# Side-chain changes in a minibinder against Cas2

The site on the CRISPR-associated endoribonuclease Cas2 posed a mixed chemical problem. Its strands displayed aliphatic and aromatic side chains, with charged and polar groups beside them and in the adjoining loops. A binder covering such a surface has to bury the nonpolar parts while supplying partners for the polar groups that it shields from water.

The target sequence was: MFMSKITRHLIAYDISCDKERYKVSKILEGFGFRVQESVFECDLTTQLKGRLIAKLEHLQIETGFVSIYPLGSHKPKDIGNAPPRINENYSFVI

The starting design, a helical minibinder of 88 residues, was: MSEAAKRELDRIVIRIMRLAGQASQPDSEFFYSKLGLQGLAEAGGDPEAIADRVERELLDLVSGDSEAMRREARRIAREFREVLRREA

Computed backbone of the complex, before any changes:
């Protein structure tokens, strides 16, 4: 029997459309607490994280992005039109 | 501080969080320390001292990372300093 592990996440967004931004913030309020204007703190199991990601992806955000930062050794997750992350070995030129 | 500058600082915080999330060792203390950046800017202290402190913290964050990461840290620090200078 496996117990679900809770991991604290910081979740940040940068979204210019007011409607899209409002919808994102309302979803995040269901999972955690606002700690800054565009940043939430959420304590998530793997299952809760999957539900949060699915809800955010369903919104099909077009005017920005959401970034999920697990506080630990896990890799960040971006949803939407996030700027490219820095690539030490390759350049992506648009 | 103007509304435009507040929006600019919010974007700078997001860029800092993205940089920190890619750094070789994630540090939750660093993430939390940068959530207060707008408040630090509004407190009315010496803008050059504030900018120097943030620059040192960003460069320290990426000291074990690539030159590309260090360049981004310097760009962020420069942009933050420019906001503080305009609002001073």
């Amino acid at each position: 029997m496996f117990m679900s592990k809770i991991t604290r996440h910081l979740i940040a967004y940068d979204i210019s459309c007011d409607k899209e931004r409002y919808k994102v913030s309302k979803i995040l309020e269901g999972f955690g607490f606002r700690v800054q204007e565009s940043v939430f703190e959420c304590d998530l199991t793997t299952q809760l994280k999957g539900r949060l990601i699915a809800k955010l992806e369903h919104l099909q955000i077009e005017t920005g992005f959401v970034s999920i930062y697990p506080l630990g050794s896990h890799k960040p997750k971006d949803i939407g039109n996030a700027p490219p992350r820095i690539n030490e070995n390759y350049s992506f030129v648009i | 501080m103007s509304e435009a500058a507040k929006r600019e600082l919010d974007r700078i915080v997001i860029r800092i969080m993205r940089l920190a999330g890619q750094a070789s060792q994630p540090d939750s203390e660093f993430f939390y320390s940068k959530l207060g950046l707008q408040g630090l800017a509004e407190a009315g202290g010496d803008p050059e001292a504030i900018a120097d402190r943030v620059e040192r913290e960003l460069l320290d964050l990426v000291s074990g990372d690539s030159e590309a990461m260090r360049r981004e840290a310097r760009r962020i620090a420069r942009e933050f300093r420019e906001v503080l200078r305009r609002e001073a």

Every structure and binding outcome described here came from computation, not experiment.

In the starting model, binder helix 1 lay against target Phe65 and Tyr69, helix 2 met target Leu10, Val35, Val39 and Leu71, and helix 4 reached target Ile86. Each mutant was made from the best design so far and compared with it, and its changes were carried forward only if it ranked higher.

1. G36S added a small polar side chain in helix 2, where binder Gly36 had only grazed target Gln36. When binding was examined, the computed result was a loss relative to the starting design. The mutant could not be placed reliably on the target, so the serine's contacts were unknown. There may have been little room for a side chain here.

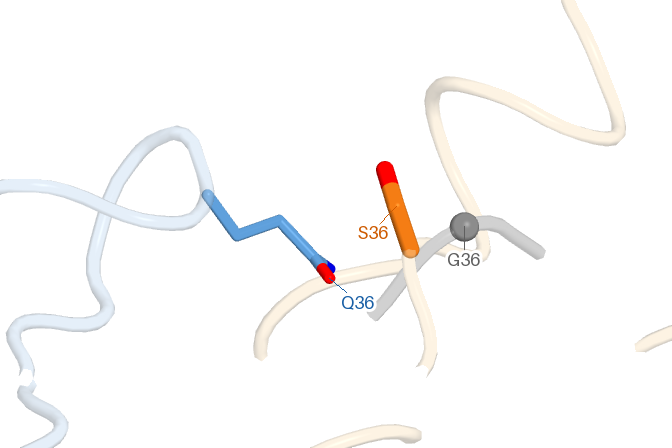
G36S near target Gln36, with the old residue in gray, the new one in orange and the target's residues in blue. Throughout, dashed lines are the polar contacts of just the one model drawn; some don't hold up in repeat predictions, and the text doesn't count them.

2. L35V shortened binder Leu35, a helix 2 residue that had rested against target Val35 and Val39. Modeling suggested that the change greatly loosened binding. No dependable complex emerged, but valine has less reach than leucine and suits a helix less well, and either property could have disturbed this nonpolar contact.

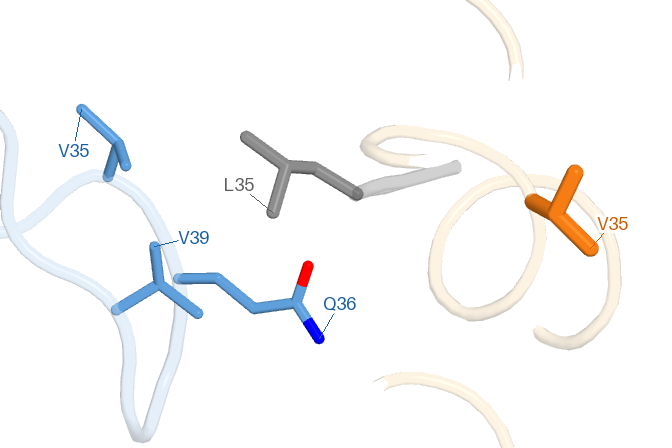
L35V overlaid on the earlier design's pose, with target Val35, Gln36 and Val39.

3. Y32Q and G36N were made together in helix 2. Binder Tyr32 had lain against target Leu10 and Leu71 and hydrogen-bonded to Glu41, while binder Gly36 had brushed target Gln36. The sequence containing both changes was predicted to bind more loosely, and its placement was uncertain. Glutamine can form hydrogen bonds but lacks a broad ring to cover leucines, which may have mattered, although the asparagine could also have been responsible.

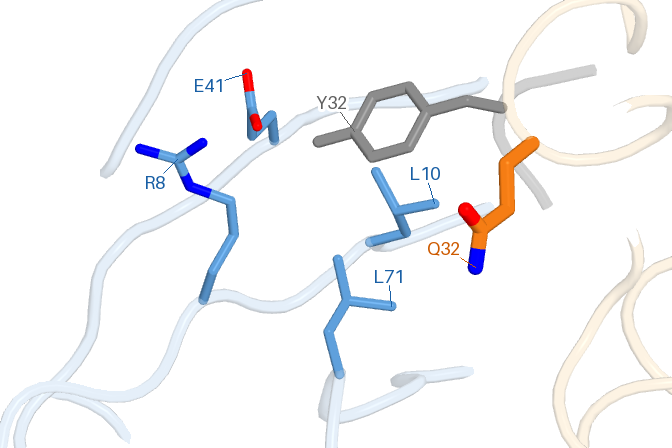
Y32Q overlaid on the earlier design's pose, with target Arg8, Leu10, Glu41 and Leu71.

4. S28V and K34D changed binder Ser28, which had touched target Leu71, and binder Lys34, which had scarcely reached target Gln36. Introduced into the binder, the pair gave a predicted affinity that was severely compromised. The new contacts could not be established. Valine and aspartate are both relatively poor helix formers and may have unsettled helix 2, but their effects could not be separated.

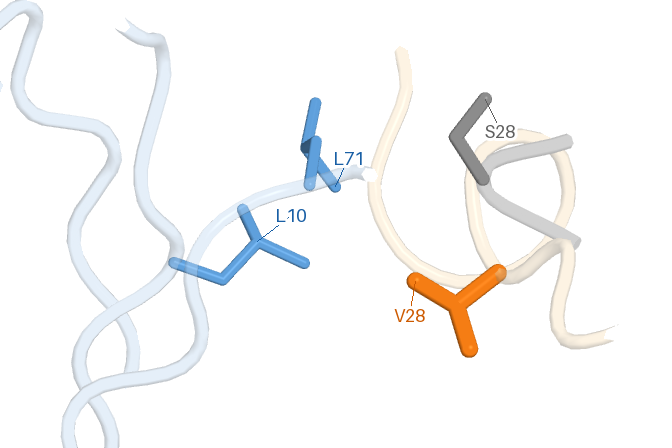
S28V with target Leu10 and Leu71.

5. D10L replaced binder Asp10 of helix 1, a hydrogen-bond partner of target Ser38, with a hydrocarbon side chain of similar shape. The prediction for D10L: a worse binder. The model offered no trustworthy arrangement of the chains. Since a leucine side chain cannot form hydrogen bonds, leaving the target's polar loop without this partner was a plausible cause.

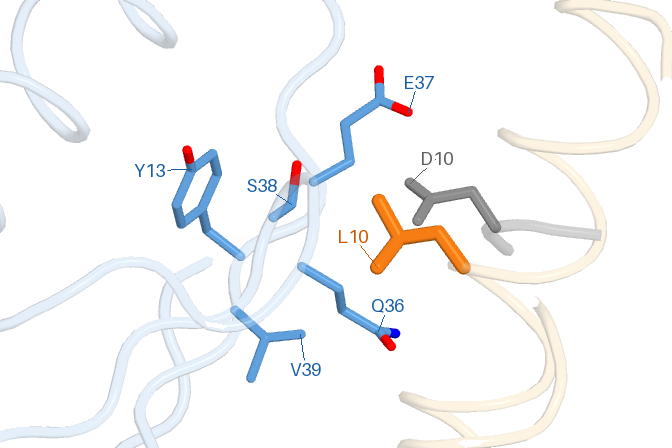
D10L with target Tyr13, Gln36, Glu37, Ser38 and Val39.

6. R11K and L35S altered binder Arg11, in marginal contact with target Asp14, and binder Leu35, which had covered target Val35 and Val39. According to the prediction, the changes made the binder far worse at holding the target, and no clear binding geometry was found. Loss of nonpolar bulk at position 35 would agree with the result for L35V, though a contribution from the lysine could not be excluded.

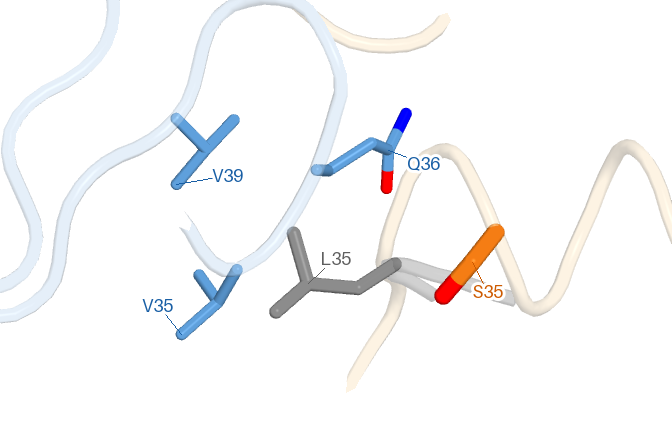
L35S overlaid on the earlier design's pose, with target Val35, Gln36 and Val39.

7. I14T and F31Y each introduced a hydroxyl group. Binder Ile14 had leaned on target Phe65, and binder Phe31 had nestled among target Leu10, Tyr69 and Leu71. Binding was computed for this mutant, and the result was a large loss relative to the best design so far. Its contacts remained unresolved. Burying a hydroxyl without a partner is costly, and either change might have incurred that cost.

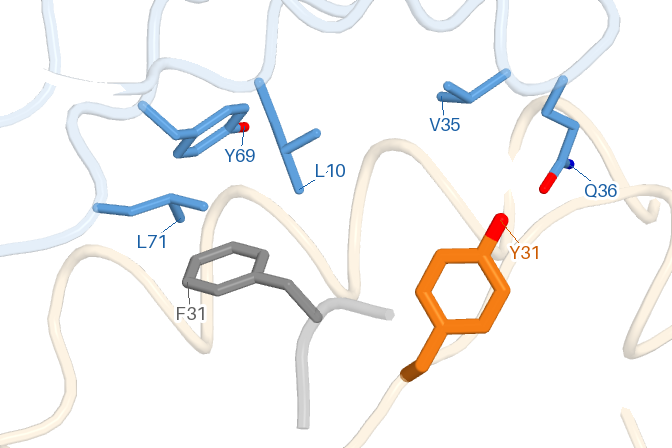
F31Y overlaid on the earlier design's pose, with target Leu10, Val35, Gln36, Tyr69 and Leu71.

8. S28G removed the side chain with which binder Ser28 had met target Leu71. The calculation suggested much looser binding and did not settle on a convincing complex. Glycine gives up that small contact and makes the backbone more flexible, so it may have weakened the part of helix 2 that presented binder Phe31 and Tyr32.

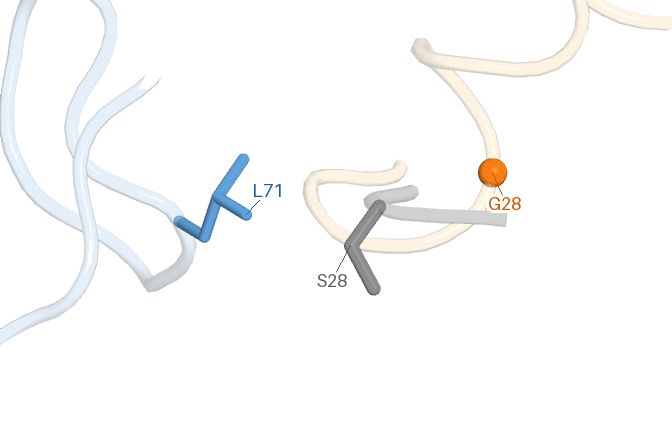
S28G overlaid on the earlier design's pose, with target Leu71.

9. D10H put an imidazole ring where binder Asp10 had hydrogen-bonded to target Ser38. The sequence containing D10H was expected to bind far more loosely, and the histidine's partners could not be identified. Taken with D10L, this suggested that polarity alone was not enough and that the small size or negative charge of aspartate suited the position.

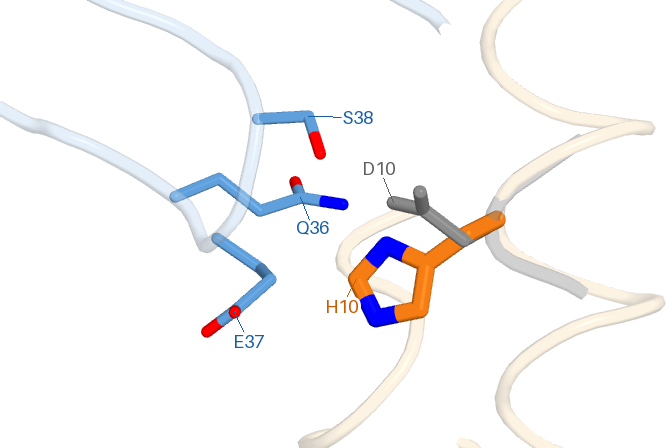
D10H overlaid on the earlier design's pose, with target Gln36, Glu37 and Ser38.

10. R18Q shortened and neutralized binder Arg18 in helix 1. The arginine had formed a salt bridge with target Asp78 and hydrogen bonds to Ser67 and the Pro83 backbone, while its own backbone bonded to target Tyr69. It had also pressed against target Phe65, Pro83 and the like-charged Arg85. Once introduced, R18Q left the computed affinity badly compromised, with no reliable bound structure. Glutamine probably lacked the reach and charge to sustain this network, outweighing any relief of repulsion from Arg85.

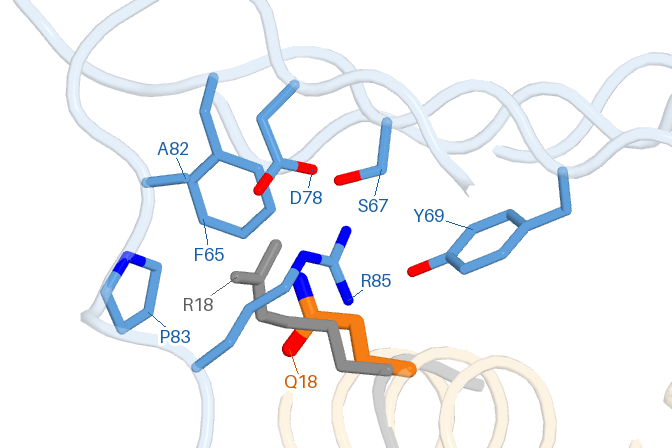
R18Q overlaid on the earlier design's pose, with target Phe65, Ser67, Tyr69, Asp78, Pro83 and Arg85.

11. E72K reversed the charge of binder Glu72 in helix 4, which had lain alongside target Ile86. The modeled outcome for E72K: a worse binder. Its position on the target was doubtful, and the original contact with an uncharged isoleucine did not explain the loss. The starting design remained the best design so far.

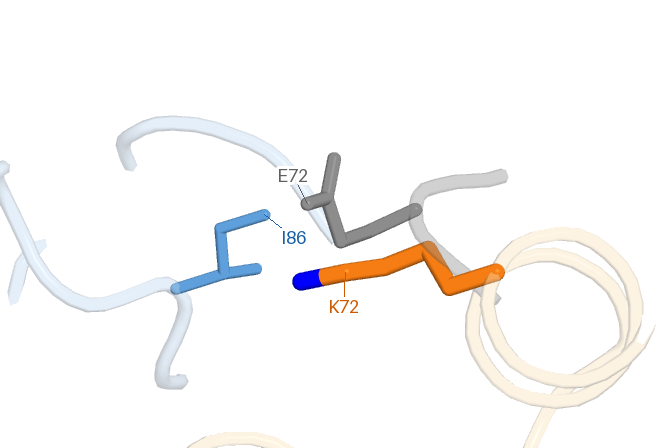
E72K with target Ile86.

12. P26A changed binder Pro26, in the loop between helices 1 and 2, which had made no lasting contact with the target. According to the prediction, it made the binder far better at holding the target, and it was carried forward. Ala26 had no consistent target partner either. Elsewhere, binder Asp10 gained a hydrogen bond to target Gln36, and binder Asp65 no longer sat close to the like-charged target Glu88. Local contacts did not explain the gain, but removing proline's backbone constraint may have let the helices settle more favorably.

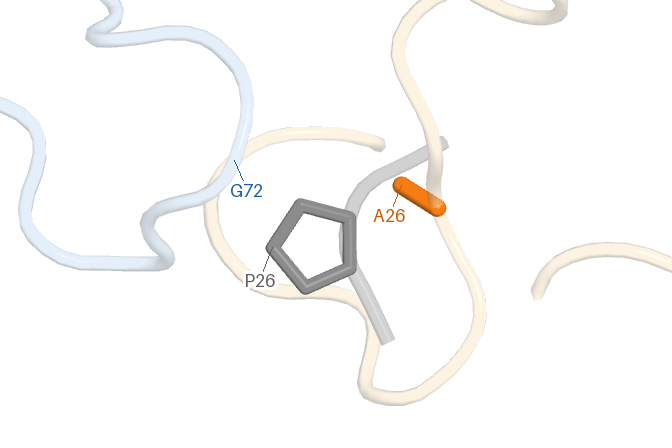
P26A with target Gly72.

13. Q22E turned an amide into a carboxylate in helix 1, where binder Gln22 had touched target Arg85 and Ile86 and hydrogen-bonded to the Ile86 backbone. When binding was examined, the predicted result was a gain over the best design so far, and Q22E was kept alongside P26A. Glu22 preserved those contacts and also bonded to the backbone of target Asn87, while its own backbone hydrogen-bonded to the same residue. These bonds probably secured the target loop, perhaps helped by the positive charge of Arg85.

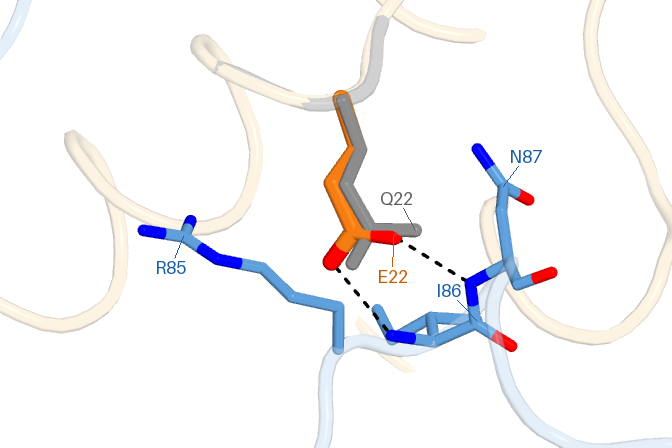
Q22E with target Arg85, Ile86 and Asn87.

14. G21S and K34I were made together. Binder Gly21 in helix 1 had only skimmed target Tyr69, His74 and Pro76, and binder Lys34 had no persistent target contact in this design. The modeled complex suggested tighter binding, and both changes were kept. Ser21 fitted against target Tyr69 and Pro76 and hydrogen-bonded to Arg85, whereas Ile34 found no regular partner. Binder Arg7 gained a bond to the backbone of target Ile15 but approached the like-charged Arg21. Binder Asp10 traded its contacts with target Gln36 and Glu37 for a bond to Ser38, and binder Phe31 lost contact with target Tyr69. The serine may have filled a small gap, but neither change was tested alone.

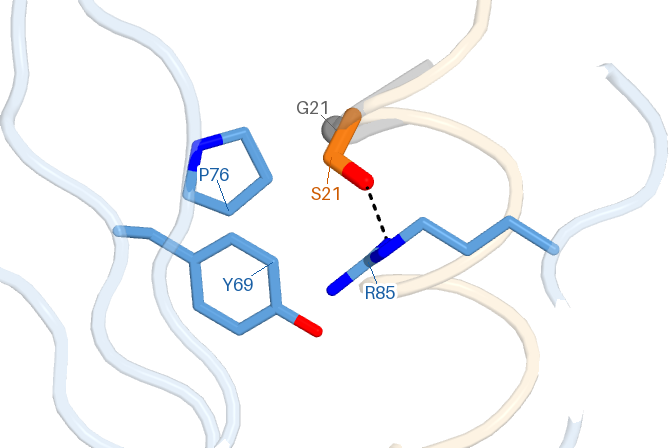
G21S with target Tyr69, Pro76 and Arg85.

15. I14L moved the side-chain branch of binder Ile14, which had rested on target Phe65. The sequence containing I14L was predicted to bind more loosely and was set aside. Leu14 lay against target Asp14 instead of Phe65. Exchanging an aromatic neighbor for a charged one probably made poorer use of a nonpolar side chain, suggesting that shape mattered even at equal size.

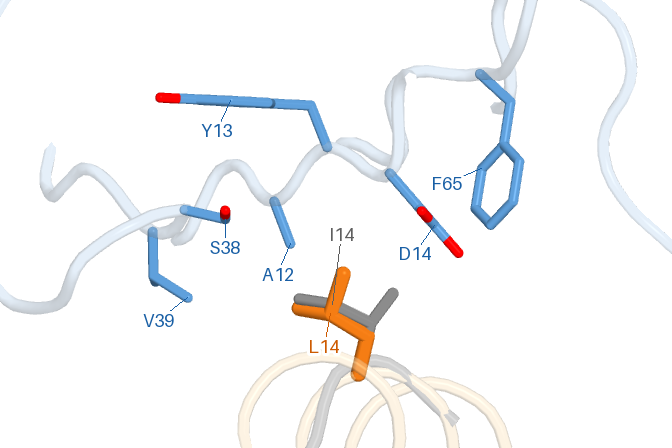
I14L with target Ala12, Tyr13, Asp14, Ser38, Val39 and Phe65.

16. F31D substituted a short acidic side chain for binder Phe31, whose ring had covered target Leu10 and Leu71. Introduced into the binder, it sharply reduced the predicted affinity and was not kept. Asp31 held no stable contact with the target. Helix 1 contacts shifted too: binder Arg7, Met17 and Arg18 lost their contacts with target Ile15, Val39 and Phe65, respectively. Binder Asp10 picked up target Glu37 and the Ser38 backbone, and binder Glu3 came near the like-charged Glu37. The ring had probably both buried the leucines and helped to seat the whole binder.

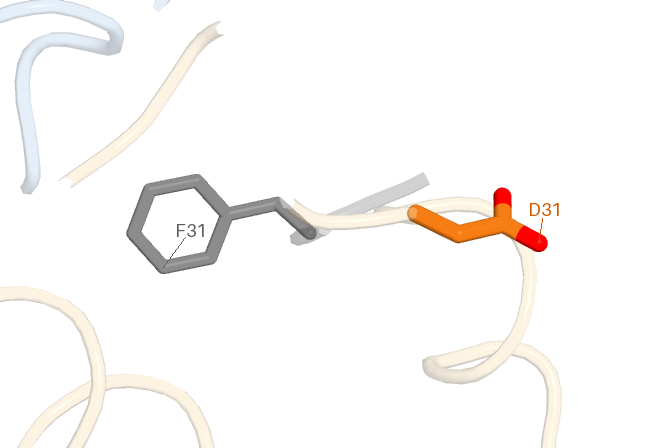
F31D, with the old binder overlaid on the new pose and no target residue near enough to be drawn.

The best design overall came from mutant 14 and carried G21S, Q22E, P26A and K34I. Its predicted binding was far better than that of the starting design, and its interface was modeled with confidence.

Its sequence was: MSEAAKRELDRIVIRIMRLASEASQADSEFFYSILGLQGLAEAGGDPEAIADRVERELLDLVSGDSEAMRREARRIAREFREVLRREA

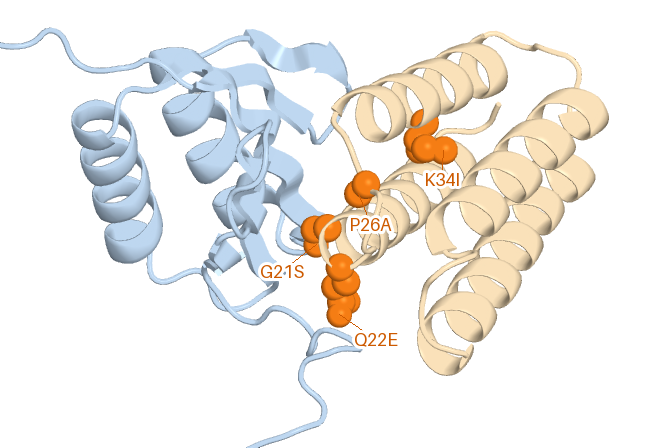
The whole final complex, with the target in pale blue, the binder in pale orange and the side chains that differ from the start as orange spheres.

Against this target, the predictions favored a closely fitted nonpolar center. Binder Ile14 met target Phe65, binder Phe31 and Tyr32 covered target Leu10 and Leu71, and binder Leu35 and the unvaried Met17 both reached target Val39. Around that center, they favored specific polar partners: aspartate at binder position 10 for target Ser38, arginine at 18 for target Asp78 and Ser67, and glutamate at 22 for the target loop from Arg85 to Asn87. Serine was preferred at 28, glutamate at 72, and alanine over proline at loop position 26, while serine at 21 and isoleucine at 34 were supported only as a pair. The predictions argued against shortening or reshaping the central nonpolar side chains, putting a charge at 31, using glycine at 28, or adding a polar side chain at 36.